The binder covered a helical surface on a DUF5082 domain-containing protein from an unclassified Butyrivibrio. Two stretches far apart in sequence formed this surface, which mixed hydrophobic side chains with charged, mostly acidic ones.

Target sequence: MSRRSDIEHEIHSYERKIDNCERRMSRLEDIYDSMSTKRMYVESDVYEPERTYDMTFSEEFLGKLEQNSEEYQLEINNRTDTFLCNVTQFMNSIKRAIERLCEMIEEYRDRIGDLEAELDSLDDNDEY

Starting antibody Fv: VH: EVQLQQSGAELVRPGALVKLSCKASGFSSTEPVTHWVKQRPEQGLELIGWINPDSGNTIYDPKFQDKASITADTSSNTAYLQLSSLTSEDTAVYYCARGSVITLLYWGQGTTLTVSS VL: DIKMTQSPSSMSASLGESVTITCKASRDIKIFLSWYQQKPWKSPKTLIYYAYLLMDGVPSRFSGSGSGQDYSLTISSLESDDTATYYCLQTYDSPYTFGSGTKLELK

Residues were numbered sequentially along each chain rather than by an antibody convention. No affinity measurements lay behind this work, and all structures and outcomes were computed predictions. Each variant was made from, and compared with, the current lead, initially the starting Fv.

## Heavy-chain E31K + I59F

The predicted binding outlook for heavy-chain E31K + I59F was positive. In CDR-H1, Glu31 had made no stable contact, whereas Lys31 formed a hydrogen bond to target Ser26 and a salt bridge with target Glu29. In CDR-H2, Phe59 gave up the contact that Ile59 had made with target Met40. Reversing a charge beside an acidic surface plausibly helped, but neither substitution was tested alone. Both were carried forward.

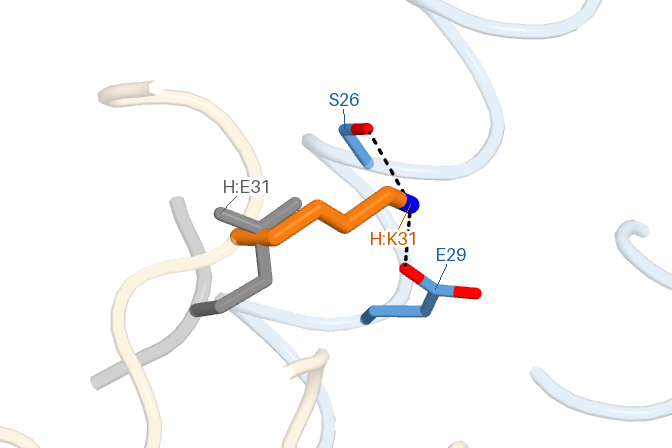
Heavy-chain E31K beside target Ser26 and Glu29, with the old side chain in gray, the new one in orange and target residues in blue. The close-ups each come from a single predicted structure, whose polar contacts are dashed; the text goes by what most predictions agree on, which may be fewer bonds.

## Heavy-chain I102A

Heavy-chain I102A was flagged as probably binding far more loosely than the current lead. Ile102 in CDR-H3 had rested against target Glu29 and Tyr32, and the alanine variant could not be placed reliably on the target. A lone methyl group was presumably too small to preserve that packing.

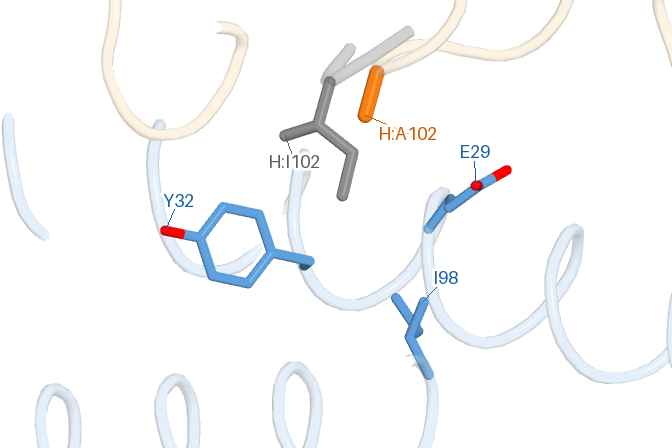
Heavy-chain I102A with target Glu29, Tyr32 and Ile98.

## Heavy-chain S100Y

When heavy-chain S100Y was introduced, binding was predicted to weaken greatly. Ser100 in CDR-H3 had lain against target Glu29 and hydrogen-bonded to it. No dependable binding geometry emerged with tyrosine, which suggested that its ring was too bulky for so close an approach.

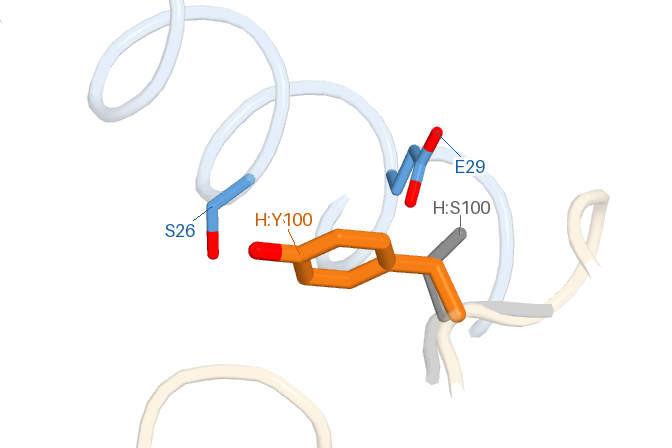
Heavy-chain S100Y with target Ser26 and Glu29.

## Light-chain I31S

Light-chain I31S pushed predicted binding sharply downward. Ile31 in CDR-L1 had covered target Ile98, Glu99 and Cys102, and with serine the arrangement of the complex became uncertain. A small polar side chain probably left this largely hydrophobic patch poorly covered.

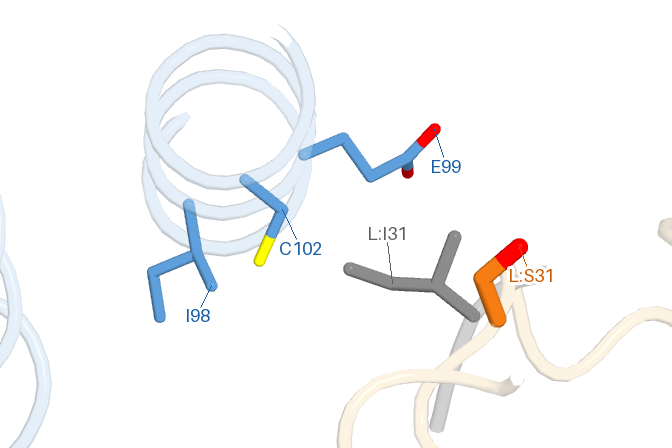
Light-chain I31S, overlaid on the current lead's pose, with target Ile98, Glu99 and Cys102.

## Light-chain Y50R

For light-chain Y50R, the computed outlook was strongly negative. Tyr50 in CDR-L2 had bridged both target stretches, contacting Met25, Glu29, Ile98 and Cys102 and hydrogen-bonding to Glu29. Although arginine could in principle pair with that glutamate, the variant had no well-defined placement. A flexible, charged side chain seemed a poor replacement for a ring among mostly nonpolar neighbors.

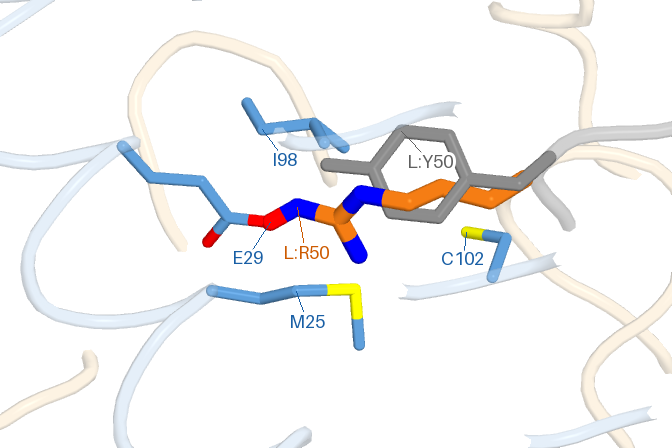
Light-chain Y50R with target Met25, Glu29, Ile98 and Cys102.

## Light-chain F32L + Y50K

Light-chain F32L + Y50K was predicted to bind much more loosely than the current lead. It removed both the Tyr50 ring and the CDR-L1 Phe32 ring, which had lain against target Lys95, and no reliable complex resulted. Lysine may have shared arginine's drawback at position 50, but the two effects could not be separated.

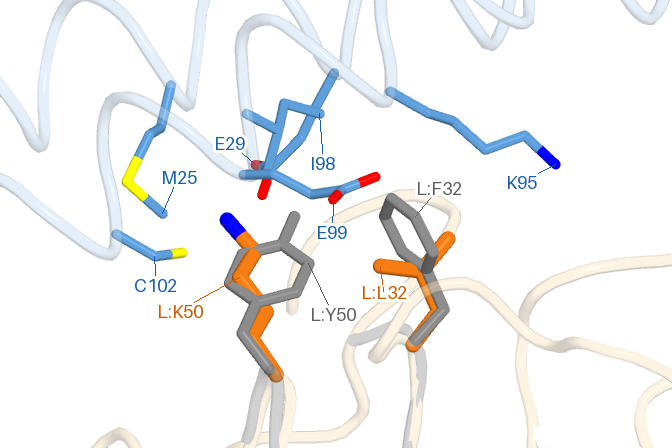
Light-chain F32L + Y50K, overlaid on the current lead's pose, with target Met25, Glu29, Lys95, Ile98, Glu99 and Cys102.

## Heavy-chain S55T + light-chain F32Y

With heavy-chain S55T + light-chain F32Y introduced, binding was expected to weaken severely. Ser55 in CDR-H2 had only grazed target Asp33, while Phe32 had contacted target Lys95. The pair added just a methyl and a hydroxyl group, yet left the binding mode unresolved. The earlier contacts neither explained so large a loss nor showed which substitution caused it.

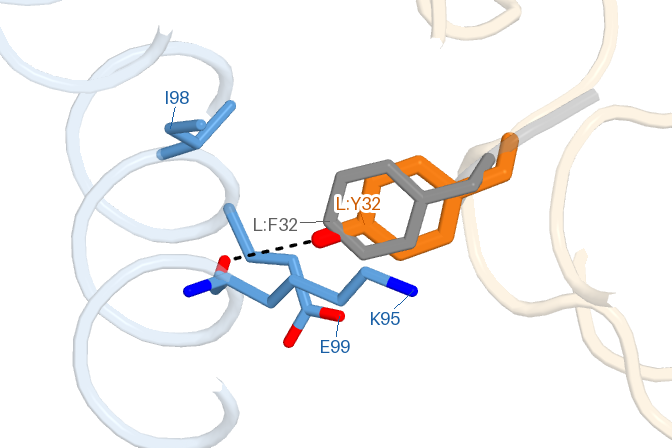
Light-chain F32Y with target Lys95, Ile98 and Glu99.

## Light-chain F32Q

Light-chain F32Q drove modelled binding steeply downward. The variant could not be positioned with confidence, and here the loss belonged to position 32 alone. The phenyl ring had probably offered target Lys95 a flat, nonpolar face that glutamine could not supply.

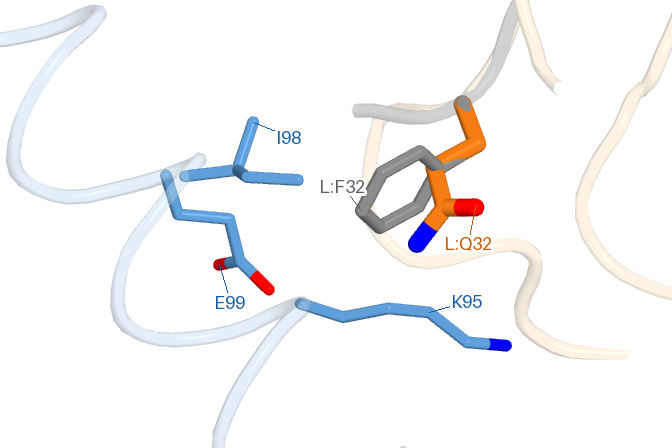
Light-chain F32Q, overlaid on the current lead's pose, with target Lys95, Ile98 and Glu99.

## Heavy-chain I102L

The predicted outlook for heavy-chain I102L was favorable. Leucine kept the contact with target Tyr32 but lost that with Glu29, while heavy-chain Thr30 newly met target Ser26. Taken with the alanine result, this suggested that the position needed hydrophobic bulk and that leucine's branching fitted better, although the contacts did not establish why. This variant became the current lead.

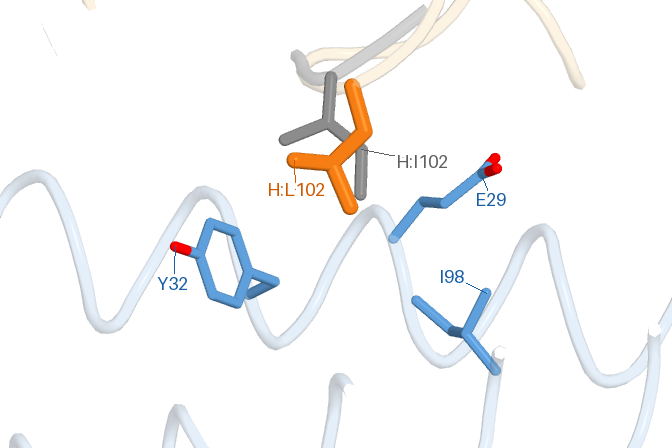
Heavy-chain I102L with target Glu29, Tyr32 and Ile98.

## Light-chain Y52S

Light-chain Y52S was flagged as probably indistinguishable from the current lead in predicted binding. Tyr52 in CDR-L2 had leaned on target Glu106, and serine hydrogen-bonded to that residue instead. One interaction apparently compensated for the other, and the substitution was not retained.

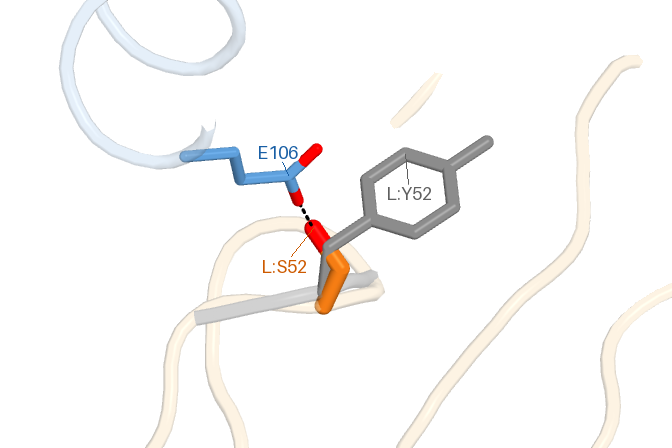
Light-chain Y52S with target Glu106.

## Light-chain Y49W

When light-chain Y49W was introduced, computed binding stayed about the same. The framework residue Tyr49 had made no persistent contact, whereas the larger tryptophan reached target Met25. This extra contact seemed to contribute little, and tyrosine was kept.

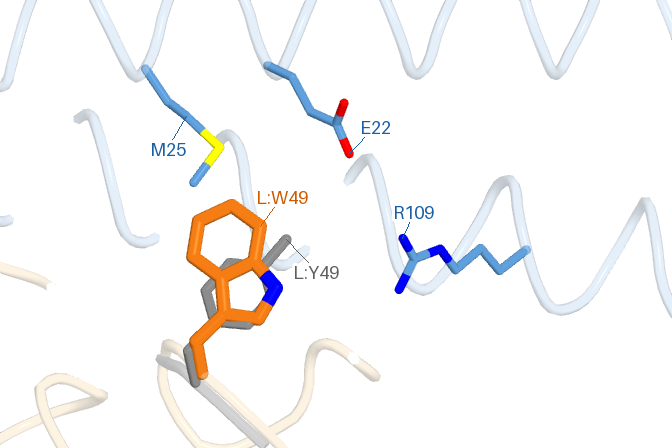
Light-chain Y49W with target Glu22, Met25 and Arg109.

## Heavy-chain N57G

Heavy-chain N57G pushed predicted binding upward. Asn57 in CDR-H2 had packed against and hydrogen-bonded to target Thr37, which glycine scarcely reached. Elsewhere in the heavy chain, Ser55 gained a hydrogen bond to target Thr37, Val101 a backbone hydrogen bond to target Asp33, and Leu102 a contact with target Lys95. Heavy-chain Thr30 lost its contact with target Ser26, and heavy-chain Asn52 its hydrogen bond to target Asp33. Glycine's small size and backbone freedom may have let the loops settle more favorably. The substitution was carried forward.

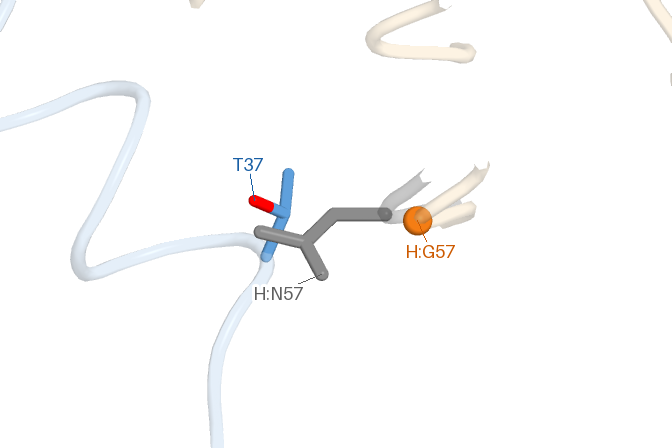
Heavy-chain N57G with target Thr37, the previous binder overlaid on the new pose.

## Light-chain I31F

The modelled outlook for light-chain I31F was negative. Phenylalanine kept the contact with target Glu99 and reached Glu103, but lost Ile98 and Cys102. Since serine had also been disfavored, this patch appeared to need a hydrophobic side chain of about isoleucine's size and shape.

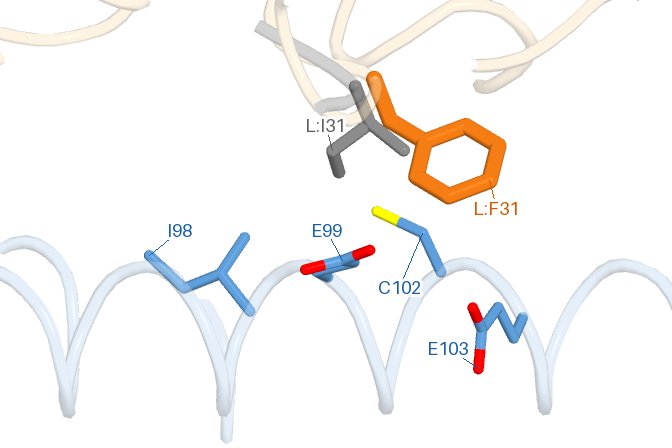
Light-chain I31F with target Ile98, Glu99, Cys102 and Glu103.

## Heavy-chain V101H + light-chain Y92W

Heavy-chain V101H + light-chain Y92W was predicted to bind far more loosely than the current lead. His101 in CDR-H3 preserved valine's packing with target Tyr32 and Asp33 and the backbone hydrogen bond to Asp33, adding packing and a hydrogen bond to target Ser36. Trp92 in CDR-L3 preserved tyrosine's packing and backbone hydrogen bond with target Lys95. These contacts did not account for the decline, which could not be assigned to either substitution.

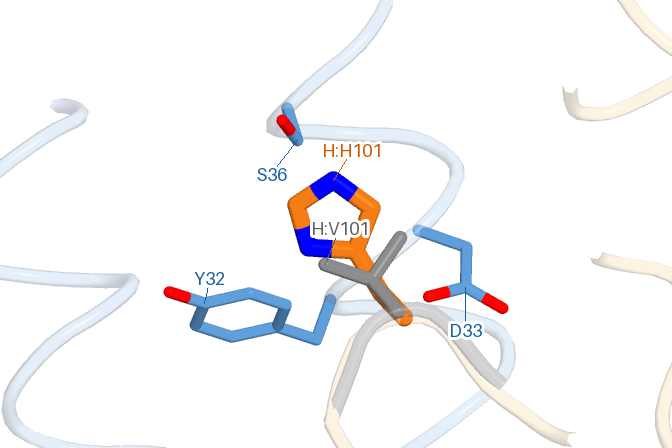
Heavy-chain V101H with target Tyr32, Asp33 and Ser36.

## Light-chain Y50F

With light-chain Y50F introduced, binding was predicted to weaken. The ring still contacted target Met25, Glu29, Ile98 and Cys102, but its hydrogen bond to Glu29 disappeared. Heavy-chain Ser100 gained a hydrogen bond to that glutamate, while light-chain Ile31 lost contact with target Cys102. The penalty was milder than with arginine, suggesting that both the ring and the hydroxyl contributed.

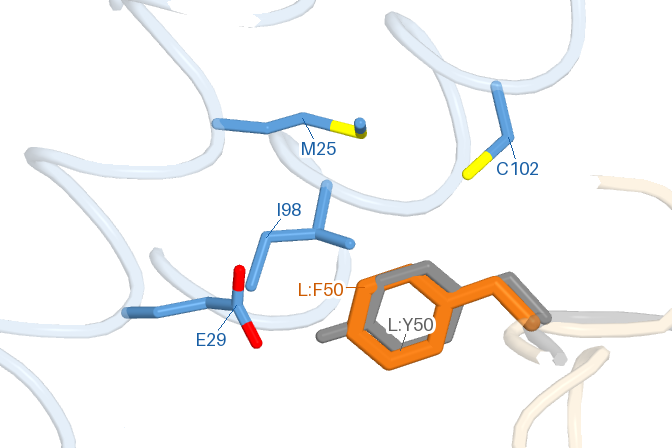
Light-chain Y50F with target Met25, Glu29, Ile98 and Cys102.

## The resulting design and the target's preferences

The best design carried heavy-chain E31K + N57G + I59F + I102L with an unchanged light chain, and was predicted to bind far better than the starting Fv.

Final sequence: VH: EVQLQQSGAELVRPGALVKLSCKASGFSSTKPVTHWVKQRPEQGLELIGWINPDSGGTFYDPKFQDKASITADTSSNTAYLQLSSLTSEDTAVYYCARGSVLTLLYWGQGTTLTVSS VL: DIKMTQSPSSMSASLGESVTITCKASRDIKIFLSWYQQKPWKSPKTLIYYAYLLMDGVPSRFSGSGSGQDYSLTISSLESDDTATYYCLQTYDSPYTFGSGTKLELK

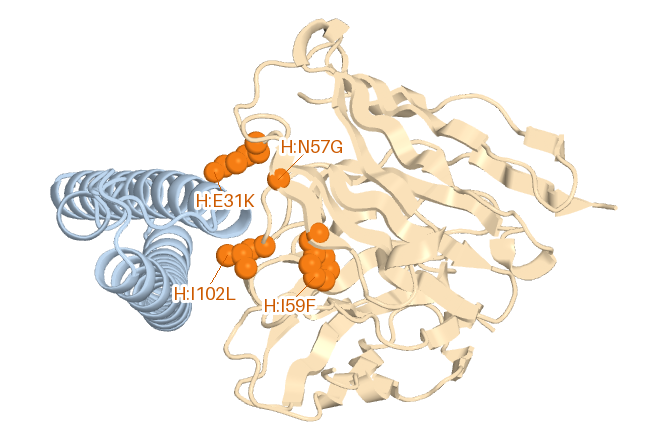
The final complex, with the target in pale blue, the binder in pale orange and side chains that differed from the start as orange spheres.

In the light chain, the predictions favored tyrosine at position 50 to span both target stretches and hydrogen-bond to Glu29, isoleucine at 31 over target Ile98 and Cys102, and phenylalanine at 32 against target Lys95. Positions 49 and 52 tolerated the replacements tried.

In the heavy chain, they favored a small residue at 100 beside target Glu29, leucine at 102 against target Tyr32 and Lys95, and glycine at 57, with binder Ser55 engaging target Thr37. Heavy-chain Lys31, tested only alongside Phe59, formed salt bridges with target Glu29 and Asp30 in the confidently modelled final interface.

The predictions disfavored trimming the hydrophobic side chains at light-chain 31 and heavy-chain 102, placing aromatic rings at light-chain 31 or heavy-chain 100, and exchanging the rings at light-chain 32 and 50 for flexible polar or charged side chains.